Mutating a minibinder against Gp37

The target is the Gp37 protein of Enterobacterales, with the sequence: MAMSITIDILDGILNRLKEVHGRELAIEYFPEQPANYRLNHPVGAVLISYSRSSFATNEAIDSTWMNREMTIPLTLMFRQLHGKAGVIAYLDKLRLTLTGWIPPHCDVSLKPVSESFLAQNAGVWQYALDFTTKTNQIQADMGISPHLAYEDIP

The starting minibinder is: DVDARVDRIASRLPGGLGADDGLIEAIRAFLLLKDAEEELADADDDDDDDELEAELERAERAFERAVRRLSRRNGTYYPRVELVIAVVVQQ

Computed backbone of the complex, before any changes:
């Protein structure tokens, strides 16, 4: 079965977070219908999403590759702000778990890029914790080595 | 009353994502959307389904506009804003 590189990367992040924090938190992909989401876990949840990639030609020798920088937003929903089970403590723990860890198909480890308060109401504290990583996009051209069939040129 | 529900939620907001009238408008639009969804789901055979569907479509567009504006002002991607609003409204 053919697997998407992007799905493999996201699955890797999900599984890494489940391995380290899954006994304590809900670790899930971002819901397909965000307006219907409900927090059902007694401590908190981490919602994993993919929001953006930017592509740049690598100046490496072979130049058949493009650098791809991916942005991986985590959205955190927690019942407490403070304490060992609070979102402040878990922001630190999540950064430690992912910073320096290399996802599948990636050239570099995940790096945190921003962290911010989003909202609080009804006993739920919501925070953003965004990461980036880098992978490669192969420039697939159907006429690879022989483009216009270079031998066809008189 | 939607205004009373909005006032209750707004009185508890500590700030964060768009701690201004934009967040309040997005919360209002979300509540109206959920009310329209409930009305359509509860509709009987008496007719008015076309009007209830039109009201739902208007509520959906109003919520989308409010979310997109809030997303632009805060520099965050708009599905996250939708999720934030949904959780803020929950009791």
């Amino acid at each position: 079965m053919a697997m998407s590189i992007t799905i493999d990367i996201l699955d890797g992040i999900l599984n890494r977070l489940k391995e380290v924090h899954g006994r304590e938190l809900a670790i899930e992909y971002f819901p397909e219908q965000p307006a219907n989401y409900r927090l059902n876990h007694p401590v908190g949840a981490v919602l994993i999403s993919y929001s953006r990639s930017s592509f740049a030609t690598n100046e490496a020798i072979d130049s058949t590759w493009m650098n791809r920088e991916m942005t991986i937003p985590l959205t955190l929903m927690f019942r407490q702000l403070h304490g060992k089970a609070g979102v402040i403590a878990y922001l630190d723990k999540l950064r430690l778990t992912l910073t320096g860890w290399i996802p599948p198909h990636c050239d570099v480890s995940l790096k945190p890029v921003s962290e911010s308060f989003l909202a609080q109401n009804a006993g739920v504290w919501q925070y953003a914790l965004d990461f980036t990583t880098k992978t490669n996009q192969i420039q697939a051209d159907m006429g690879i080595s022989p483009h216009l069939a270079y031998e066809d040129i008189p | 009353d939607v205004d009373a529900r909005v006032d209750r939620i707004a009185s508890r907001l500590p700030g964060g994502l768009g701690a201004d009238d934009g967040l309040i408008e997005a919360i209002r639009a979300f509540l109206l959307l959920k009310d329209a969804e409930e009305e359509l789901a509860d509709a009987d055979d008496d007719d008015d389904d076309d009007e209830l569907e039109a009201e739902l479509e208007r509520a959906e567009r109003a919520f989308e506009r409010a979310v997109r504006r809030l997303s632009r002002r805060n520099g965050t991607y708009y599905p996250r804003v939708e999720l934030v609003i949904a959780v803020v409204v929950q009791q």

Every structure and outcome described here comes from computation, and none from experiment.

The first trial models P79R, which appears to leave binding about the same. In the binder's fourth helix, proline rests against target F30. Arginine keeps that contact and also reaches target P34, but small losses elsewhere, including a hydrogen bond from the backbone of binder V84 to target Q126, may offset the gain. The starting design remains the reference, the best design so far, on which each new variant is built.

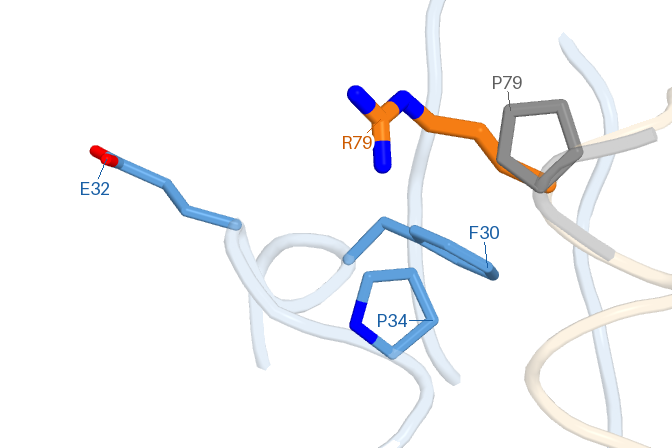
P79R near target F30, E32 and P34, with the old side chain in gray, the new in orange and target residues in blue. Each close-up shows one of several predicted models, with close polar atoms joined by dashes; the text counts only contacts that most of the models share.

The F63L and V84F variant, set against the reference, is predicted to be a far weaker binder. Binder F63, in the third helix, only grazes target A35, whereas V84, in the fourth, sits against target L118 and Q126. A phenyl ring may be too large for the valine's site, but the variant has no reliable bound structure, and neither mutation is tested alone.

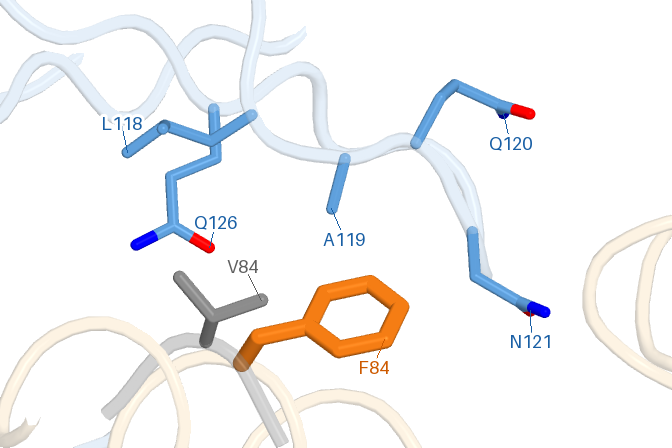
V84F with target L118, Q120, N121 and Q126.

As for G15W, L83M and V84S, the binder ends up binding far worse in the model, which cannot place it with confidence. In the reference, binder G15 lies in a loop at the edge of the interface, while L83 nestles among target F30, P31, P34, Y37, L47 and M77. Reshaping this leucine while making its neighbor polar plausibly disrupts the hydrophobic center, though the bulky tryptophan could also contribute.

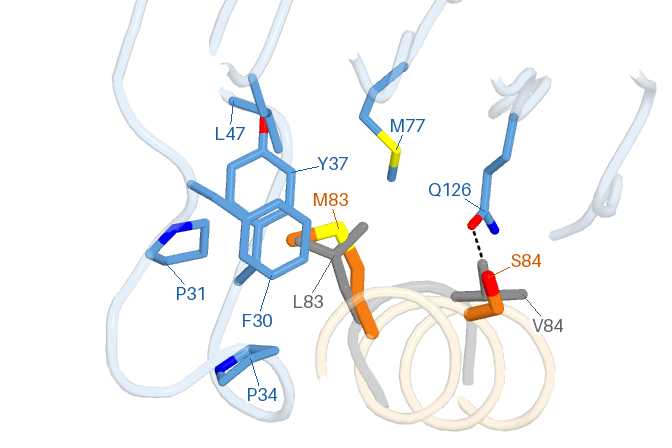
L83M and V84S with target F30, P34, Y37, L47, M77 and Q126.

Per the model, L17E probably impairs recognition of the target. Binder L17, a loop residue, leans on target L118, and their backbones share a hydrogen bond. Glutamate makes no lasting contact, and binder P14 also parts from target Q120. A charged side chain may settle this loop less well beside a nonpolar surface.

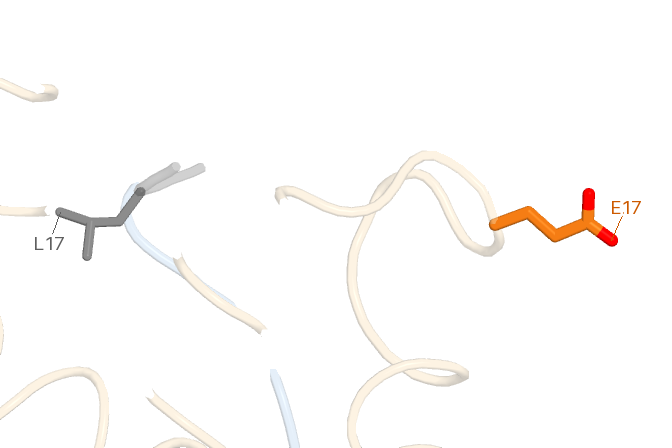
L17E, with the old binder overlaid on the new pose and no target residue near enough to draw.

The modeled grip of the R80Y variant on the target loosens greatly. From the fourth helix, binder R80 forms a salt bridge with target D130, hydrogen bonds to target T75 and the backbone of L74, and lies along target L118 and A128. Tyrosine has neither the charge nor the same array of hydrogen bond donors, which likely explains why no convincing complex emerges.

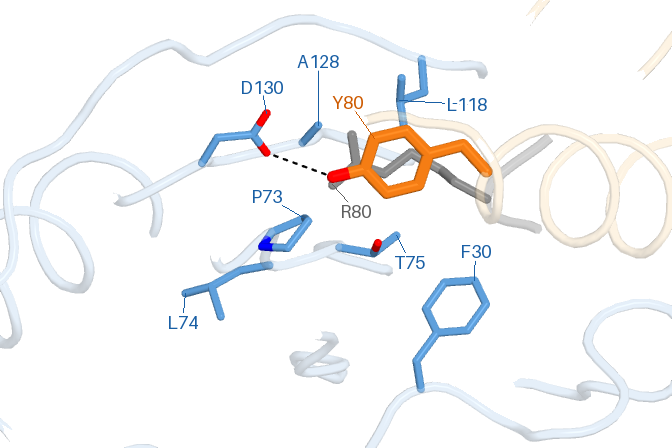
R80Y with target L74, T75, L118, A128 and D130.

Of the two, the reference and the Q90N variant, the better predicted binder is the variant. At the end of the fourth helix, binder Q90 touches target R38 and hydrogen bonds to the backbone of target Y37. Asparagine keeps these contacts, adds a hydrogen bond to the backbone of target A35, and bonds to target R38 through its own backbone. Next door, binder Q91 gains contacts with target R38 and the backbone of L39. The shorter amide seems to let the helix end fit more closely against this stretch. Q90N enters the reference.

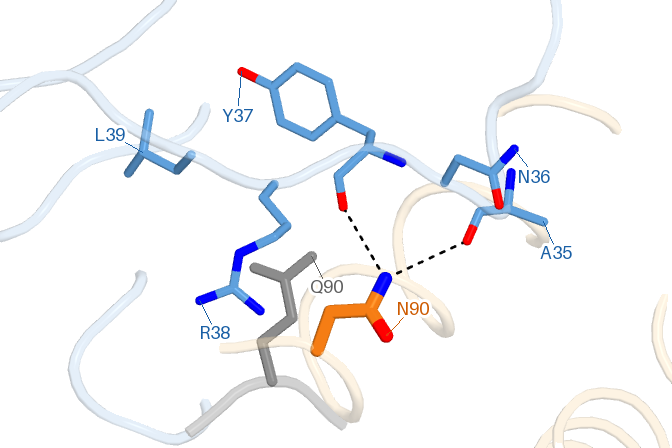
Q90N with target A35, Y37, R38 and L39.

The next trial models V87S, which appears to impair binding severely. Binder V87, in the fourth helix, fits among target Y37, M77, V124 and Q126. Serine instead hydrogen bonds to target N121 and Q126, while binder L83 loses touch with target P34, L47 and T75. The new polar bonds apparently cannot repay the lost hydrophobic packing.

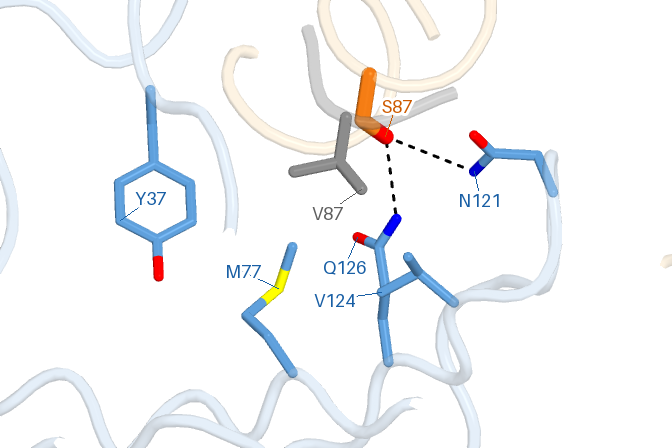
V87S with target Y37, M77, N121, V124 and Q126.

The T76Q, P79R and Q91N variant, compared with the reference, is computed to be a stronger binder. Binder T76, in the loop before the fourth helix, has no stable partner, but the longer glutamine hydrogen bonds to target S116 and meets target L118. Binder R79 retains proline's contact with target F30 and adds hydrogen bonds to the target backbone at P31 and E32. The binder's terminal N91 repeats the contacts of Q91 with target R38, L39 and V124. The new bonds suggest positions 76 and 79 as the source of the gain, although P79R alone made little difference earlier and no mutation is isolated here. All three are carried forward.

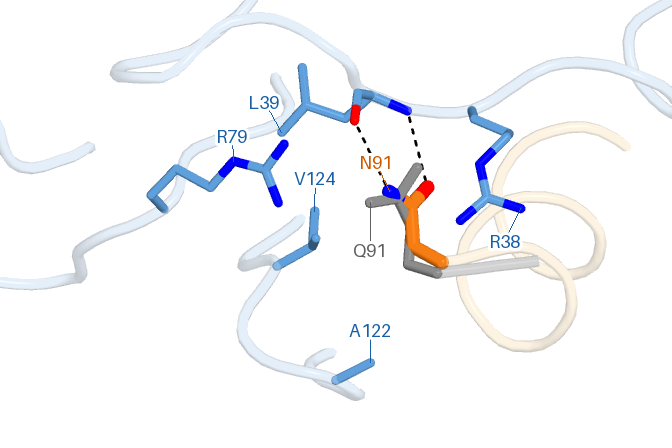
Q91N with target R38, L39, A122 and V124.

With S11E, R12Q and E82A, the binder ends up with far worse predicted binding and no dependable pose. In the reference's first helix, S11 has no regular target contact and R12 only brushes target Q120 and N121. In its fourth, E82 rests on target P34. These modest contacts do not readily explain so large a loss.

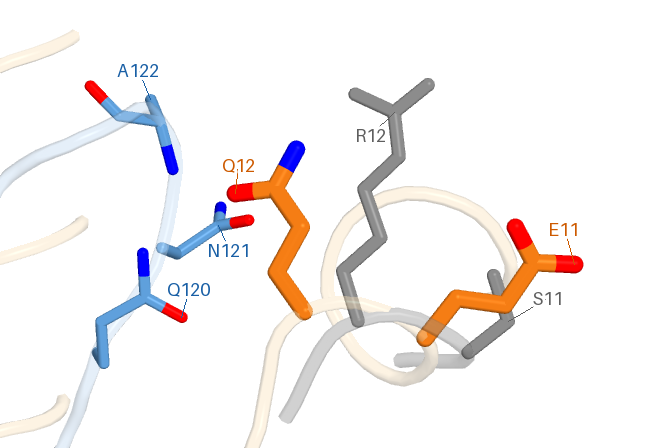
S11E and R12Q with target Q120, N121 and A122.

According to the model, D47E probably leaves recognition intact. This binder loop position does not engage the target with either side chain, and the negative charge is conserved. The reference keeps D47.

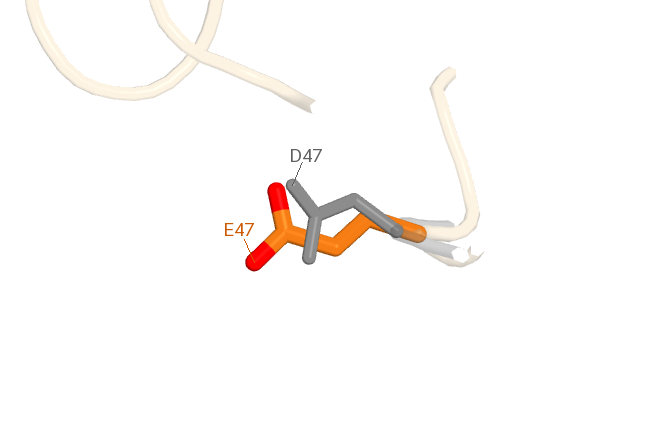
D47E, with no target residue close enough to show.

The predicted grip of the D45R variant neither tightens nor loosens appreciably. The charge reversal falls in the same binder loop, where neither residue holds on to the target. The hydrogen bond from binder Q76 to target S116 disappears, suggesting that it is dispensable. The reference is unchanged.

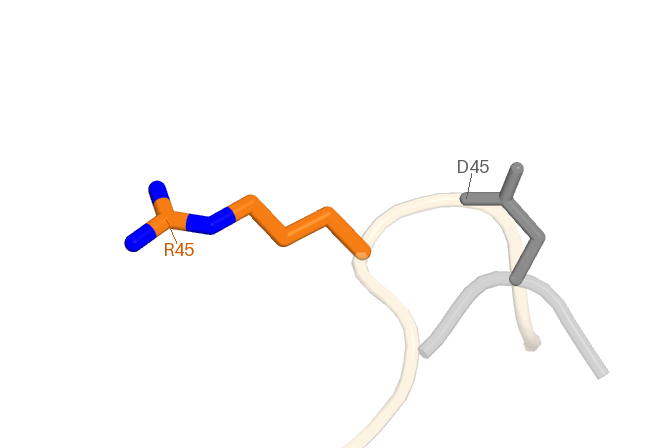
D45R, with the old binder overlaid on the new pose and no target residue within drawing range.

Between the reference and the V84I, A86M and N91Y variant, the better modeled binder is the reference. Binder I84 still meets target L118 and Q126 but lacks valine's backbone hydrogen bond to the latter. Binder M86 adds target P34 to alanine's contact with A35. Binder Y91 abandons target R38, L39 and V124 for A122, and binder L83 slips from target P31 and L47. The larger side chains may together unseat the helix.

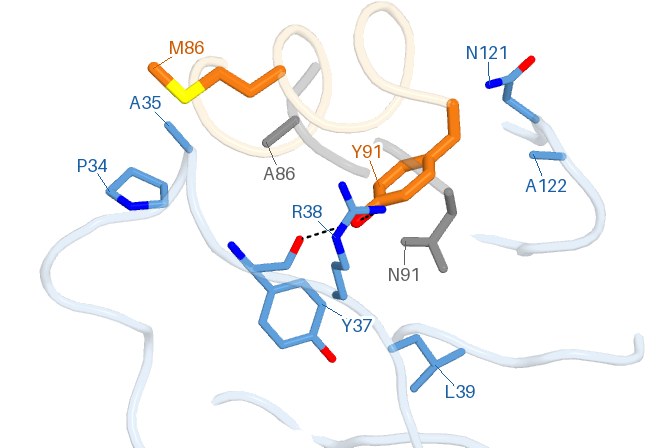
A86M and N91Y with target P34, A35, R38, L39 and A122.

Modeled next are F30W, L83F and V84I, which together appear to impair binding greatly. In the binder's second helix, F30 lies against target A35, which tryptophan hardly reaches. Binder F83 touches the same target residues as leucine, and I84 again lacks the backbone bond to target Q126. Binder R79, E82 and V87 lose contacts with target P31, P34 and Y37, respectively. Extra bulk may thus keep its own partners while displacing its neighbors.

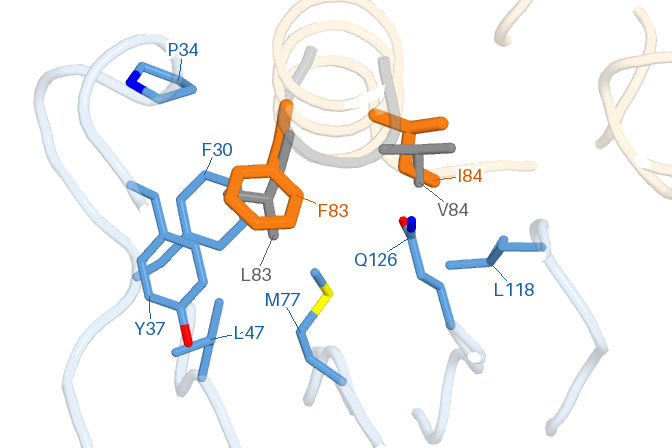
L83F and V84I with target F30, Y37, L47, M77, L118 and Q126.

The Q76L, Y77L and L83D variant, set beside the reference, is expected to be a far weaker binder, and its placement is uncertain. The loop mutations remove the amide that bonds to target S116 and the ring that rests on target S51. L83D puts a carboxylate where leucine fills the target's largely hydrophobic pocket. Burying that charge is a likely cost, though the trial cannot separate it from the others.

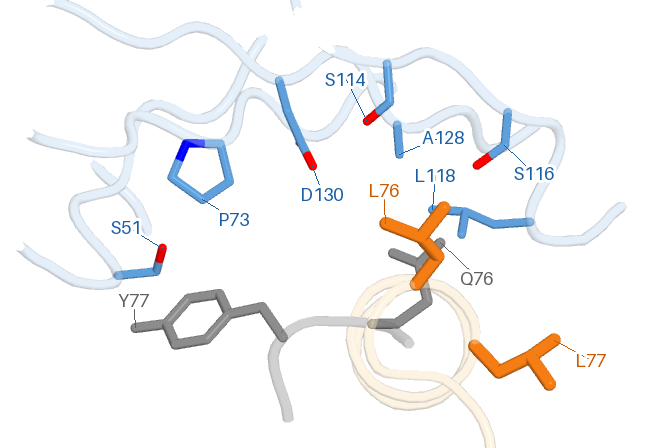
Q76L and Y77L with target S51, P73, S116 and L118.

As for K34Q and E57R, the binder is predicted to bind about as well as before. In the reference's second helix, K34 only skims target A35 and N36, so little seems lost when glutamine makes no consistent contact. Binder position 57, in the third helix, stays out of the interface either way. Neither mutation is kept.

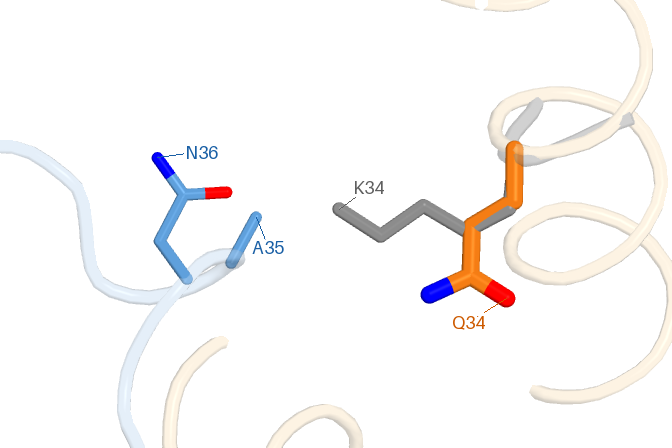
K34Q with target A35 and N36.

Per the model, the combination of G15Y, K34E and Y77S probably impairs recognition. Binder Y15 gains packing against target F117 and W125, but E34 has no stable partner and S77 gives up tyrosine's contact with target S51. Hydrogen bonds from binder L17, R79 and N90 to the target backbone at L118, P31 and A35, respectively, also vanish. These scattered losses seem to outweigh the new aromatic contact.

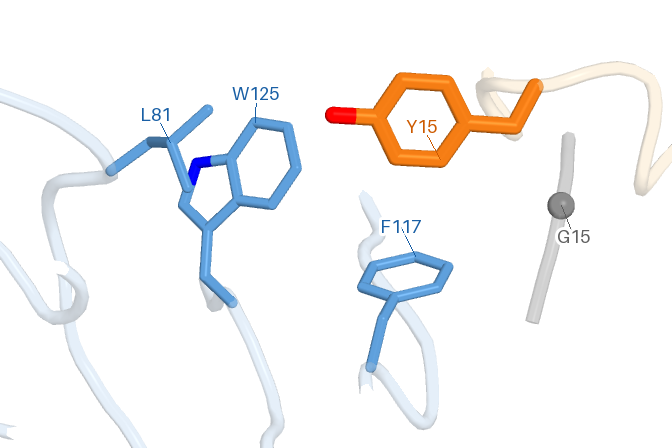
G15Y with target L81, F117 and W125.

The computed grip of the E82D and N90E variant loosens sharply, leaving no trustworthy bound structure. E82D shortens a binder side chain that lies on target P34. N90E replaces the amide that bonds to the target backbone at A35 and Y37 with a carboxylate, which cannot donate hydrogen bonds to backbone carbonyls. That mismatch is a reasonable explanation, but E82D may share the responsibility.

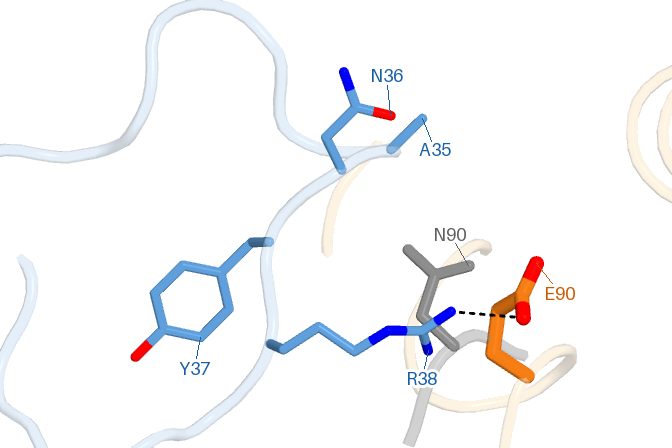
N90E with target A35, N36, Y37 and R38.

Of the reference and the R12Q and N74M variant, the better predicted binder is the variant. Binder position 12 remains marginal, with glutamine just brushing target N121 and A122. In the binder's third helix, N74 has no persistent contact, whereas methionine reaches target L118. Binder P14 and Y77 regain target Q120 and P73, respectively, although binder L17 loses its backbone bond to target L118. A flexible nonpolar side chain against that leucine is a plausible source of the gain, but N74M is not tested alone. Both mutations are retained.

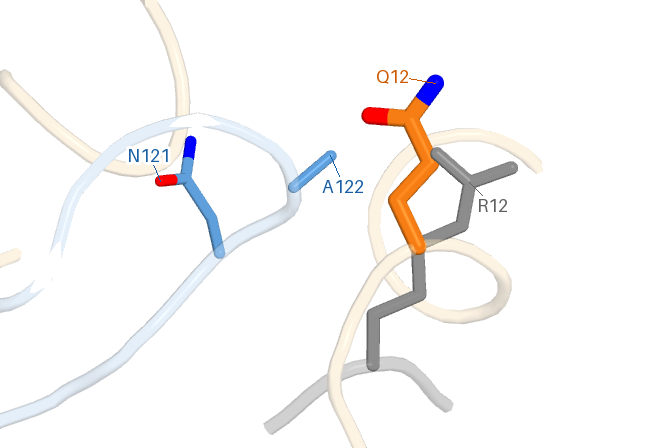
R12Q with target N121 and A122.

This design is the best overall, carrying R12Q, N74M, T76Q, P79R, Q90N and Q91N. It is predicted to bind far better than the starting design, with a confidently modeled interface.

Its sequence is: DVDARVDRIASQLPGGLGADDGLIEAIRAFLLLKDAEEELADADDDDDDDELEAELERAERAFERAVRRLSRRMGQYYRRVELVIAVVVNN

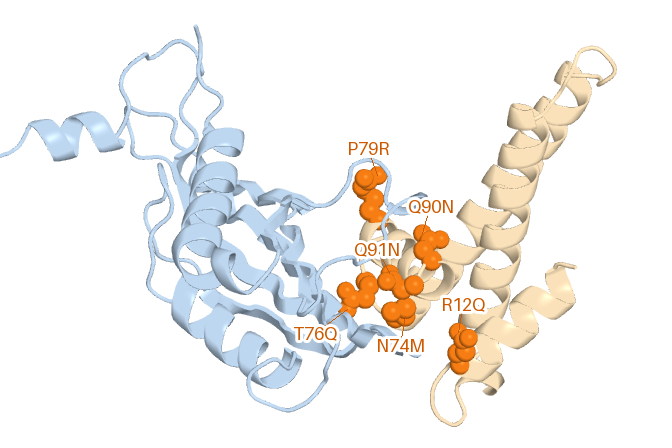
The final complex, with the target in pale blue, the binder in pale orange and side chains that differ from the start as orange spheres.

The predictions favor an interface carried by the binder's fourth helix. At its center are aliphatic side chains of moderate size: L83 in the pocket around target F30, Y37, L47 and M77, V84 against target L118 and Q126, and V87 against target Y37, M77 and V124. Beside them, binder R80 supplies a positive charge for target D130 and hydrogen bonds for target L74 and T75.

Around this center, the predictions favor hydrogen bonds to the target backbone, most clearly from the short amide of binder N90. Binder R79 and N91 make similar bonds, and M74 and Q76 cover target L118, though the evidence for their benefit comes only from combinations. Binder Y77 and E82 are changed only in variants predicted to bind worse and are prudent to keep, while positions 34, 45, 47 and 57 tolerate the mutations D45R, D47E, and K34Q with E57R. The changes to avoid, on these predictions, are polar or bulkier residues in the binder's hydrophobic center, loss of arginine at 80, and a negative charge at 17 or, less certainly, at 90.